Researcher: The starting design is an 89-residue minibinder: SEEELDFLRFALIVIYAMLLRVPQTEEVEEIKKALAELKEKVDNLSKEDIKKVREVLEKVDKIVEENPEKFTKRDKEIAEAAKEIAEEL

Its target is a four helix bundle protein from Flavobacteriales: MASIKQLKKDINNTIGSFIEDIYIWEITHPRAEIKKSNILIDESLLLFDQLIKEINLFKIKKEKVHFKSIKQQLNDGINKMKKKLEKL

Structure prediction before any mutation:
């Protein structure tokens, strides 16, 4: 079972990297609608906030099922947002 | 606190990405390089590192002020929160 520190690092790196991908998409697509990419950046930040709140709850409750749920939420959230980026 | 340092690390990553929206001058590239280096040190910031974080974030403020149309309210809030944390260190 991965540590809380590793989970935080995974969340930071995964969501941060995806946000960087959105900004790269903006500069590589001359007709990009910045309004749509800003919405997706906002969604990515909301996922970050949600997962950090879940980690704080895990620190209190110490449940293995909660830890696995946080990791799955990260993966599901990122996959959903990647599909949205592809459709821009 | 640990939570503030975790947010600071994340904010440095996001601020790096924000700067992709402005012209990539030599100054911007230097700021980006500093952000990338500092994010790796957040767990063990020396006094010199903390001073560097503050200096880099002040330079980011300048870039944001010079390019207001490139940044949303959210972008500015992230930069401000990072500065508040850096001042408390």
């Amino acid at each position: 079972m991965a540590s809380i520190k590793q989970l935080k690092k995974d969340i930071n790196n995964t969501i941060g990297s995806f946000i960087e991908d959105i900004y790269i998409w903006e500069i590589t697509h001359p007709r990009a609608e910045i309004k749509k990419s800003n919405i997706l950046i906002d969604e990515s930040l909301l996922l970050f906030d949600q997962l950090i709140k879940e980690i704080n709850l895990f620190k209190i409750k110490k449940e293995k099922v909660h830890f696995k749920s946080i990791k799955q939420q990260l993966n599901d959230g990122i996959n959903k947002m990647k599909k949205k980026l592809e459709k821009l | 606190s640990e939570e503030e340092l975790d947010f600071l690390r994340f904010a440095l990553i996001v601020i790096y990405a924000m700067l992709l929206r402005v012209p990539q001058t030599e100054e911007v590239e230097e700021i980006k390089k500093a952000l990338a280096e500092l994010k790796e040190k957040v767990d063990n910031l020396s006094k010199e590192d903390i001073k560097k974080v503050r200096e880099v974030l002040e330079k980011v403020d300048k870039i944001v002020e010079e390019n207001p149309e490139k940044f949303t309210k959210r972008d500015k809030e992230i930069a401000e929160a990072a500065k508040e944390i850096a001042e408390e260190l």

How does the binder sit?

Modeller: Its first and fourth helices lie against the target's helices. On the first, Glu2 and Asp6 form salt bridges with target lysines, Phe10 rests among target Asn12, Ile15, Leu45 and Phe48, and Ala17 and Arg21 meet target Tyr23. On the fourth, Arg74 pairs with target Asp42, and Asp75 hydrogen-bonds to target Tyr23. Every structure and binding outcome here is computed, not measured.

Researcher: With that as the baseline, what does Asp6Ile/Phe10Pro do to the binder?

Modeller: The pair is predicted to be very harmful. Asp6 had a salt bridge to target Lys8 and Phe10 covered a largely hydrophobic patch, whereas this design has no reliable placement. Isoleucine removes the charge, and proline both removes the ring and tends to break helices, so either could be responsible.

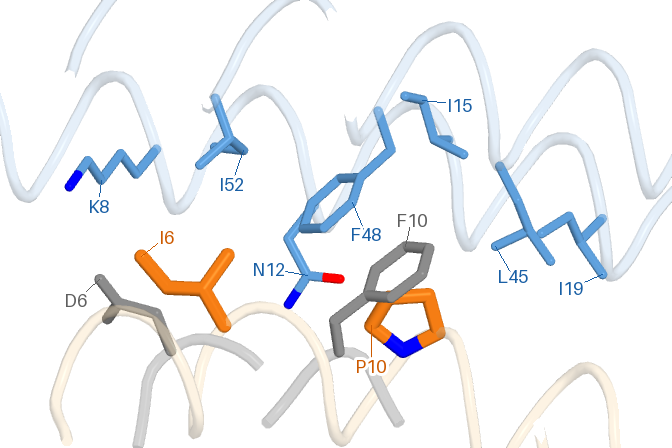
Phe10Pro and Asp6Ile near target Lys8, Ile15, Leu45 and Phe48, with old side chains gray, new ones orange and target residues blue. Each close-up shows one of several predicted models, with close polar atoms joined by dashes; a bond that most other predictions lack is treated as absent in the text.

Researcher: What about Ala17Ile?

Modeller: That replacement is predicted to be harmless, though no gain, so the baseline stays. Isoleucine keeps alanine's contacts with target Glu20 and Tyr23 and adds target Gly16 and Ile19. However, binder Ile13, Tyr16 and Leu20 each lose some packing, which may cancel the benefit.

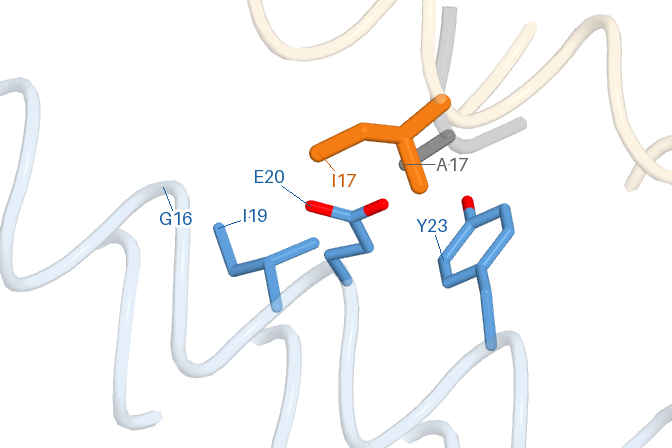
Ala17Ile beside target Gly16, Ile19, Glu20 and Tyr23.

Researcher: And Glu2Gln/Phe10Tyr/Ala17Leu?

Modeller: By the model, this design is far less likely to bind. It alters Glu2, which paired with target Lys8 and Lys59, along with the ring on the hydrophobic patch and the alanine against target Tyr23. Its position is too uncertain to read new contacts, and the three effects cannot be separated.

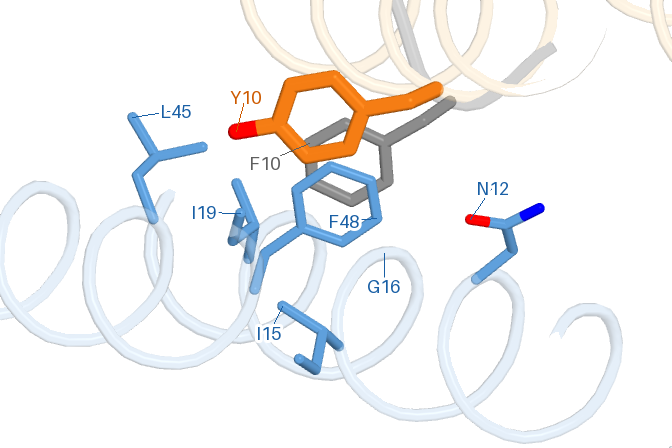
Phe10Tyr, laid onto the earlier design's pose, with target Asn12, Ile15, Leu45 and Phe48.

Researcher: How does Phe10Tyr/Met18Ser fare?

Modeller: It is predicted to be harmful, and no dependable pose emerges. Met18 only grazed target Tyr23, while Phe10 was well surrounded. A hydroxyl may be costly to bury among target Ile15, Leu45 and Phe48, though serine could also weaken the binder's helix.

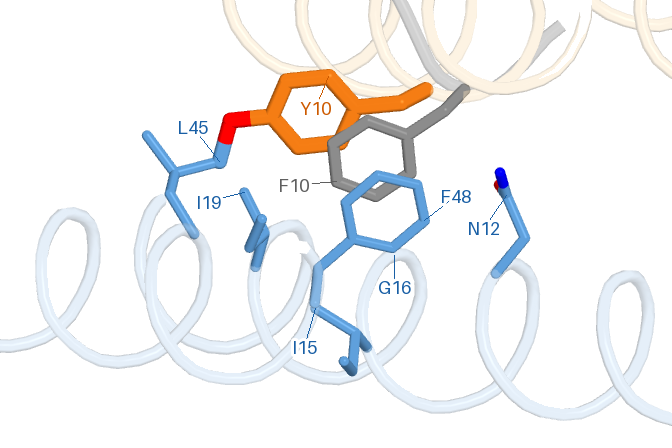
Phe10Tyr among target Ile15, Ile19, Leu45 and Phe48.

Researcher: What happens with Ala17Asp?

Modeller: Binding becomes less likely, by the model. Alanine lay against target Glu20 and Tyr23, and with aspartate the binder cannot be placed with confidence. Since isoleucine fits here, repulsion from that glutamate is a more plausible cause than size.

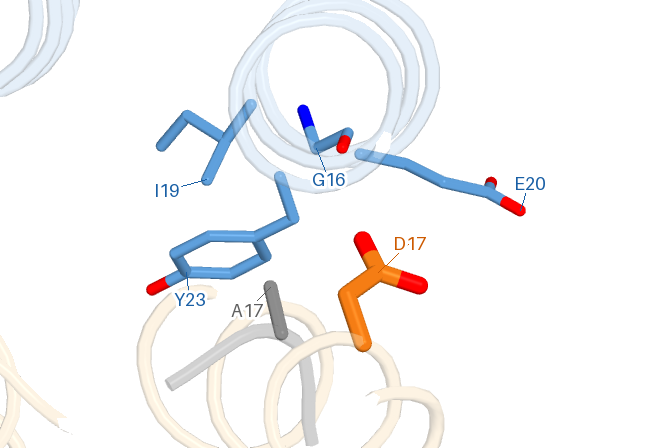
Ala17Asp with target Ile19, Glu20 and Tyr23.

Researcher: And Tyr16Lys/Ala17Met?

Modeller: Together they are predicted to be harmless, leaving the baseline as it is. Lys16 gives up tyrosine's contact with target Glu20, while Met17 still meets target Glu20 and Tyr23. Nearby packing is traded, with binder Leu20 moving from target Tyr23 to Ile27. Position 17 again appears to accept a larger aliphatic side chain.

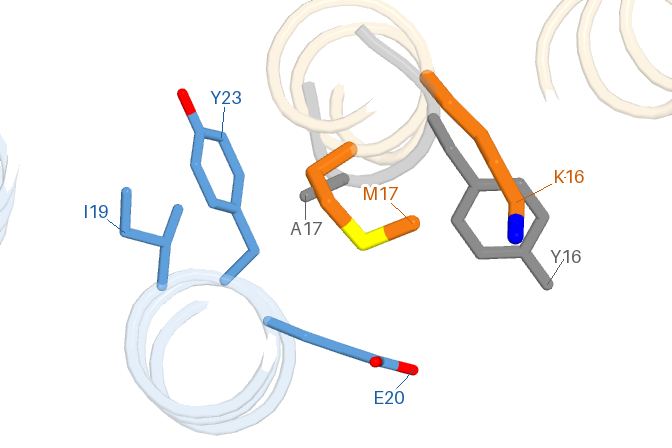
Ala17Met and Tyr16Lys near target Ile19, Glu20 and Tyr23.

Researcher: What does Thr72Ser/Arg74Lys do?

Modeller: This design is predicted to be less likely to bind, and its placement is uncertain. Thr72, in a loop, only brushed target Asn38. Arg74 hydrogen-bonded to that residue, paired with target Asp42 and lay across target Ile41 and Leu45. Lysine keeps the charge but may not reproduce that network without arginine's branched end, although the loop replacement could contribute.

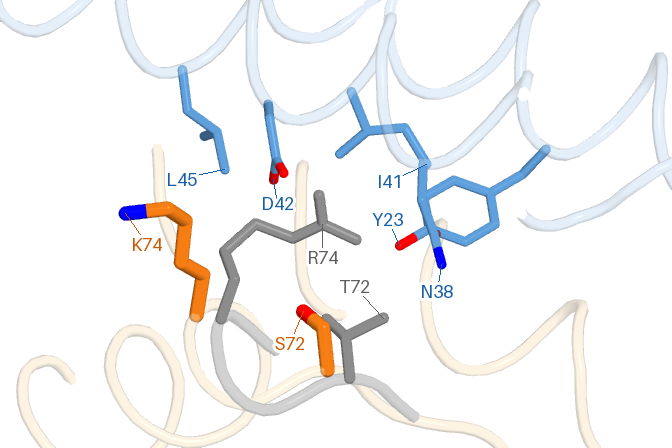
Arg74Lys and Thr72Ser with target Asn38, Ile41, Asp42 and Leu45.

Researcher: What about Glu3Asp?

Modeller: It is neutral in the prediction and is not kept. Glu3, near the start of the first helix, hardly reached target Asn56, whereas aspartate forms a salt bridge with target Lys8. That lysine already pairs with binder Glu2 and Asp6, so another partner may add little.

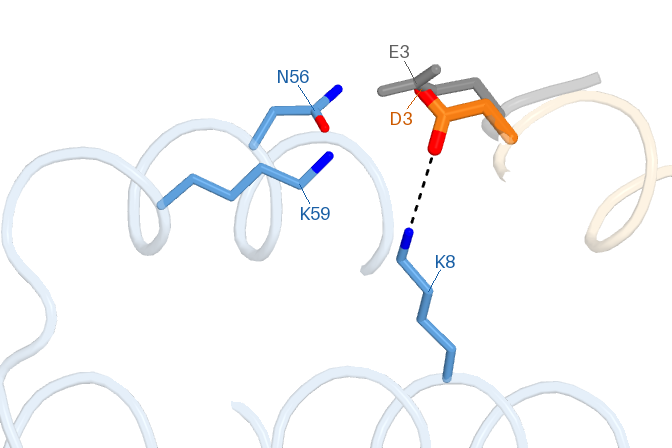
Glu3Asp near target Lys8, Asn56 and Lys59.

Researcher: And Phe10Tyr/Met18Tyr?

Modeller: The model makes binding far less likely. No trustworthy arrangement replaces Phe10's hydrophobic packing and Met18's light touch on target Tyr23. Tyr10 has now fared poorly with three different sets of companions, which suggests the patch dislikes its hydroxyl, though none of these designs isolates it.

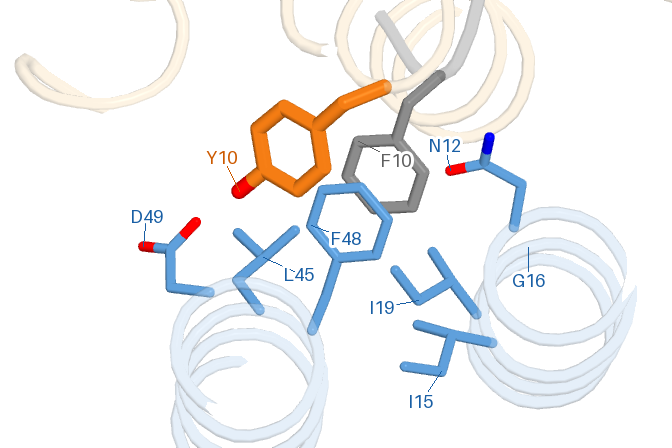
Phe10Tyr beside target Ile15, Leu45, Phe48 and Asp49.

Researcher: How does Glu2Gln/Glu3Ile compare?

Modeller: It is about as likely to bind, by the model, so the baseline holds. Gln2 loses the salt bridges to target Lys8 and Lys59, while Ile3 settles against target Asn56. Either those bridges are dispensable or the new packing compensates for them.

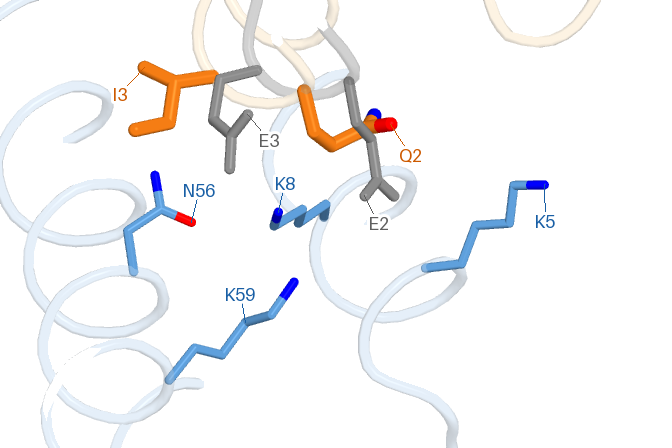
Glu2Gln and Glu3Ile with target Lys5, Lys8, Asn56 and Lys59.

Researcher: What happens with Arg21Gln?

Modeller: It is predicted to be helpful, and this design becomes the baseline. Glutamine stays against target Tyr23 but drops arginine's salt bridge to target Glu26 and hydrogen bond to target Asn38. Meanwhile, binder Phe10 and Val14 gain packing with target Ile19, and binder Asp6 with target Ile52, although binder Tyr16 and Leu20 lose some. The shorter side chain may let the helix settle better onto the hydrophobic surface.

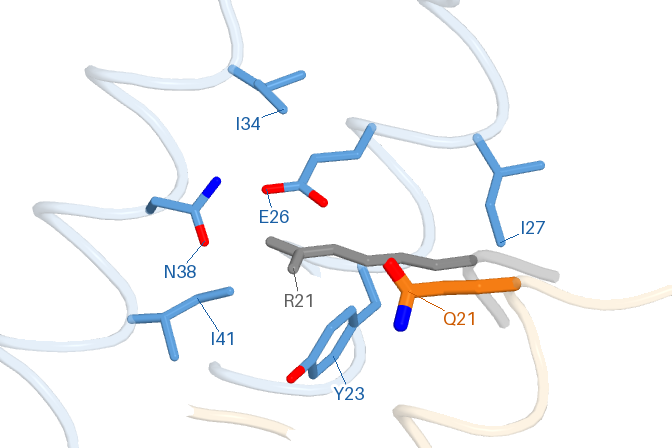
Arg21Gln near target Tyr23, Glu26 and Asn38.

Researcher: And Ala17Phe/Leu20Arg on that baseline?

Modeller: That combination is predicted to be very harmful. Phe17 leaves target Glu20 to lie against target Ile19, Tyr23 and Ile41. Arg20 exchanges leucine's packing with target Glu20 and Ile24 for polar bonds to target Glu26 and Asn38. The binder shifts, and its Glu2 switches to target Lys5 and Lys9. The new contacts seem to come at the cost of a poorer overall fit.

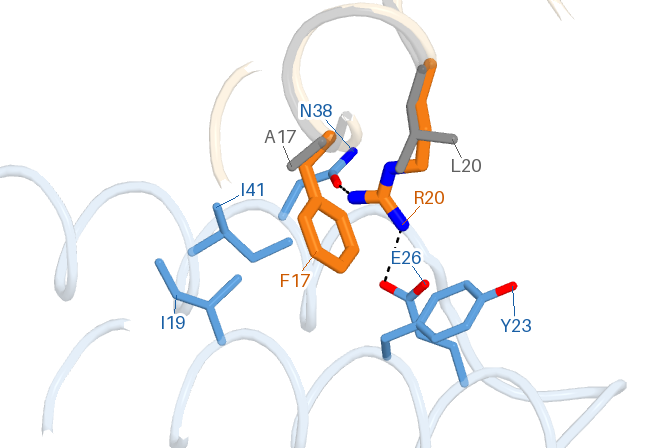
Ala17Phe and Leu20Arg with target Ile19, Tyr23, Glu26 and Asn38, the old binder laid onto the new pose.

Researcher: What about Asp6Glu/Met18Phe/Gln21Lys?

Modeller: This design is much less likely to bind, by the model. Glu6 still touches target Lys8 and gains a hydrogen bond to target Asn12, but loses the salt bridge and the packing with target Ile52. Binder positions 18 and 21 both stay on target Tyr23. The losses at position 6 are a plausible cause, but contacts also appear elsewhere and no replacement is isolated.

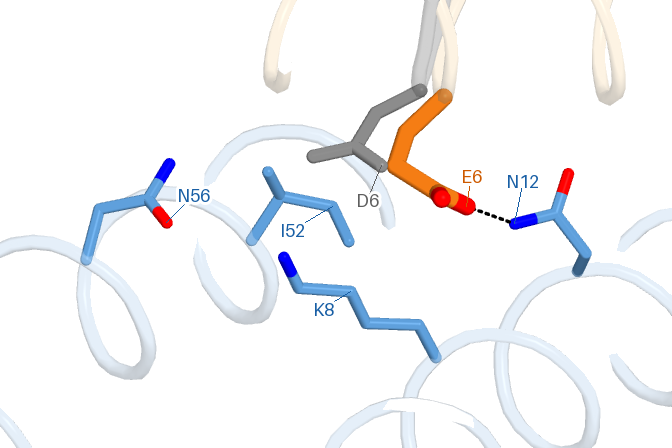
Asp6Glu among target Lys8, Asn12, Ile52 and Asn56.

Researcher: What does Ser46Thr/Ala81Glu do?

Modeller: The pair is predicted to be helpful, and both join the baseline. Neither position 46, in a loop, nor position 81, on the fourth helix, holds a lasting contact with the target before or after. Binder Asp6 gains a hydrogen bond to target Asn56, but the contacts do not explain how these replacements help.

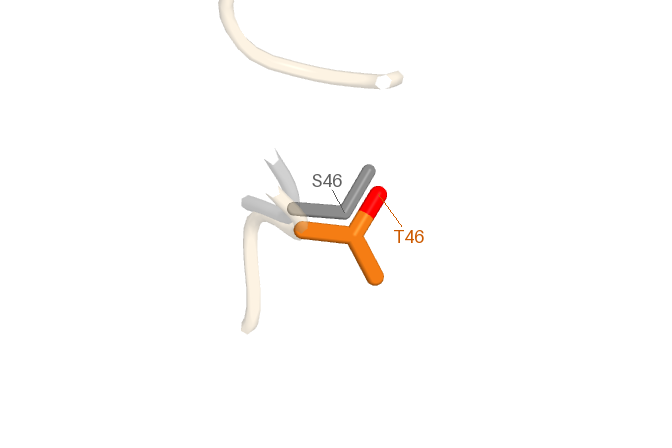
Ser46Thr, with no target residue close enough to be drawn.

Researcher: How does Ala17Arg fare?

Modeller: The prediction is that it is harmful. Arginine keeps target Tyr23 but leaves target Glu20, reaching target Ile41 and bonding to target Glu26 and Asn38. The binder moves, and its Glu2 loses the bridges to target Lys8 and Lys59. As with Arg20, reaching for that glutamate may pull the helix out of its preferred position.

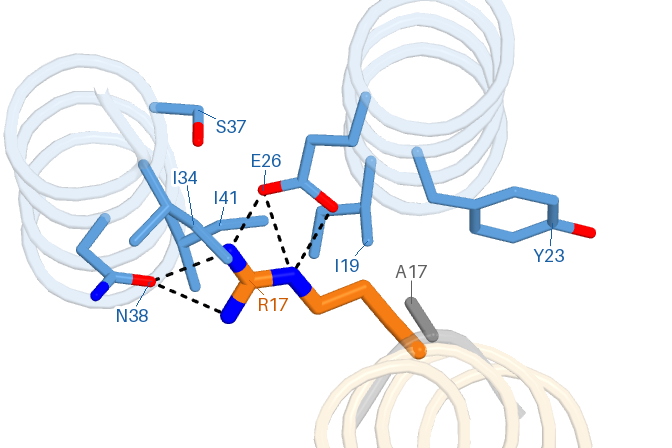
Ala17Arg with target Tyr23, Glu26, Asn38 and Ile41, the old binder laid onto the new pose.

Researcher: And Glu4Lys/Arg9Met/Tyr16Lys?

Modeller: By the model, this design is more likely to bind, so all three enter the baseline. These first-helix positions do little directly: position 4 stays clear of the target, position 9 still skims target Asn12, and position 16 loses a faint touch on target Glu20. Elsewhere, binder Lys39 gains a hydrogen bond to target Asn13, and binder Asp43 a salt bridge to target Lys9. The benefit may be indirect and cannot be assigned to one replacement.

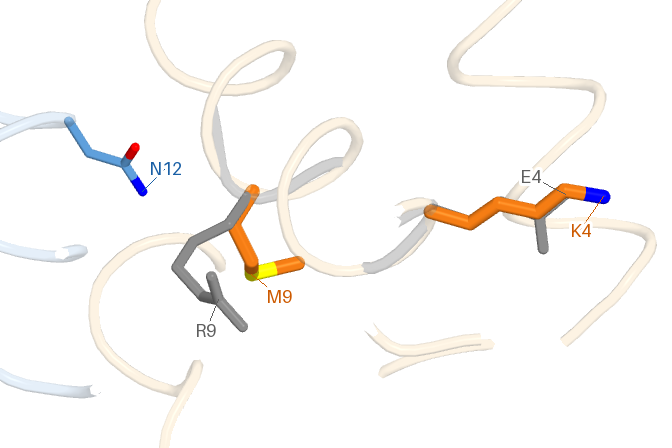
Arg9Met and Glu4Lys with target Asn12.

Researcher: What happens with Asp6Tyr?

Modeller: Tyrosine there is predicted to be harmful. It still leans on target Lys8 and makes a backbone hydrogen bond with target Asn12. Gone are aspartate's salt bridge to that lysine, its hydrogen bond to target Asn56 and its packing with target Ile52. Binder Glu2 also loses its bridge to the lysine. Taken with the Glu6 design, this suggests that both charge and short reach matter.

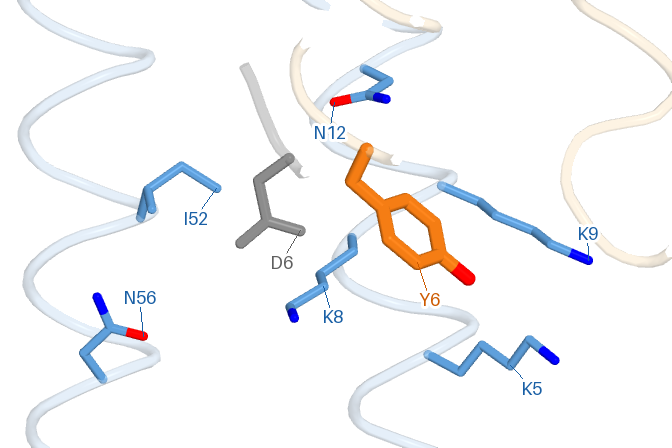
Asp6Tyr near target Lys8, Asn12, Ile52 and Asn56.

Researcher: What about Thr25Ser?

Modeller: It is predicted to be harmless, with no advantage, and is not adopted. This loop position has no sustained contact with the target as either residue, which fits the lack of change.

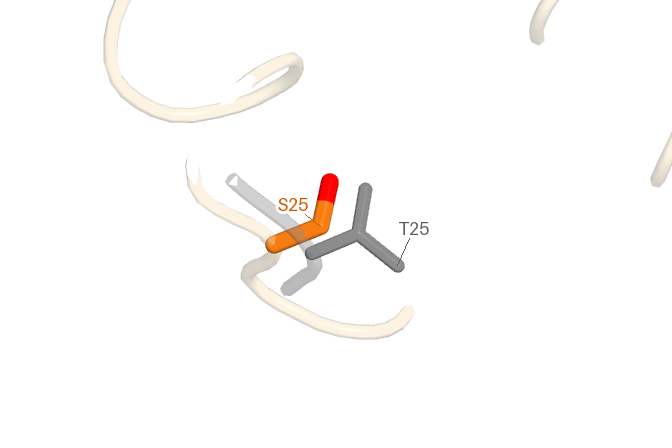
Thr25Ser, with no target residue near enough to show.

Researcher: Which design is best overall?

Modeller: The one carrying Glu4Lys/Arg9Met/Tyr16Lys/Arg21Gln/Ser46Thr/Ala81Glu. By the model, it is far more likely to bind than the starting design, and its interface is confidently predicted.

Its sequence is: SEEKLDFLMFALIVIKAMLLQVPQTEEVEEIKKALAELKEKVDNLTKEDIKKVREVLEKVDKIVEENPEKFTKRDKEIAEEAKEIAEEL

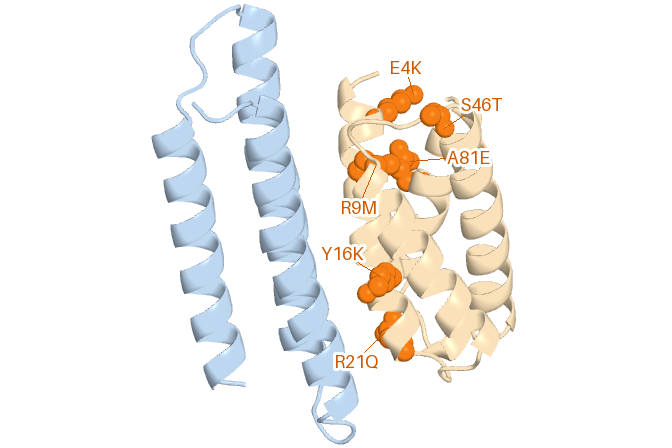
The whole final complex, with the target pale blue, the binder pale orange and side chains that differ from the start as orange spheres.

Researcher: So what does this target want from a binder?

Modeller: The predictions favor a hydrophobic centre flanked by well-placed polar groups. Binder Phe10 covers target Ile15, Leu45 and Phe48, supported by binder Ile13, Val14 and Ile78. On one side, a short acid at binder position 6 engages target Lys8 and Asn56. On the other, binder Arg74 holds target Asn38 and Asp42, while binder Ala17, Met18, Gln21 and Asp75 surround target Tyr23. Glutamine is preferred to arginine at position 21, and alanine suffices at 17, where isoleucine and methionine are tolerated. Binder positions 2 and 3 are forgiving, and replacements away from the interface can help.

The predictions disfavor aspartate or arginine at binder position 17 and tyrosine at 6. With less certainty, because they come with other replacements, they also argue against tyrosine or proline at 10, glutamate at 6, lysine at 74, and Phe17 with Arg20. An added salt bridge is not necessarily a gain: reaching target Glu26 appears to matter less than keeping the first helix well seated.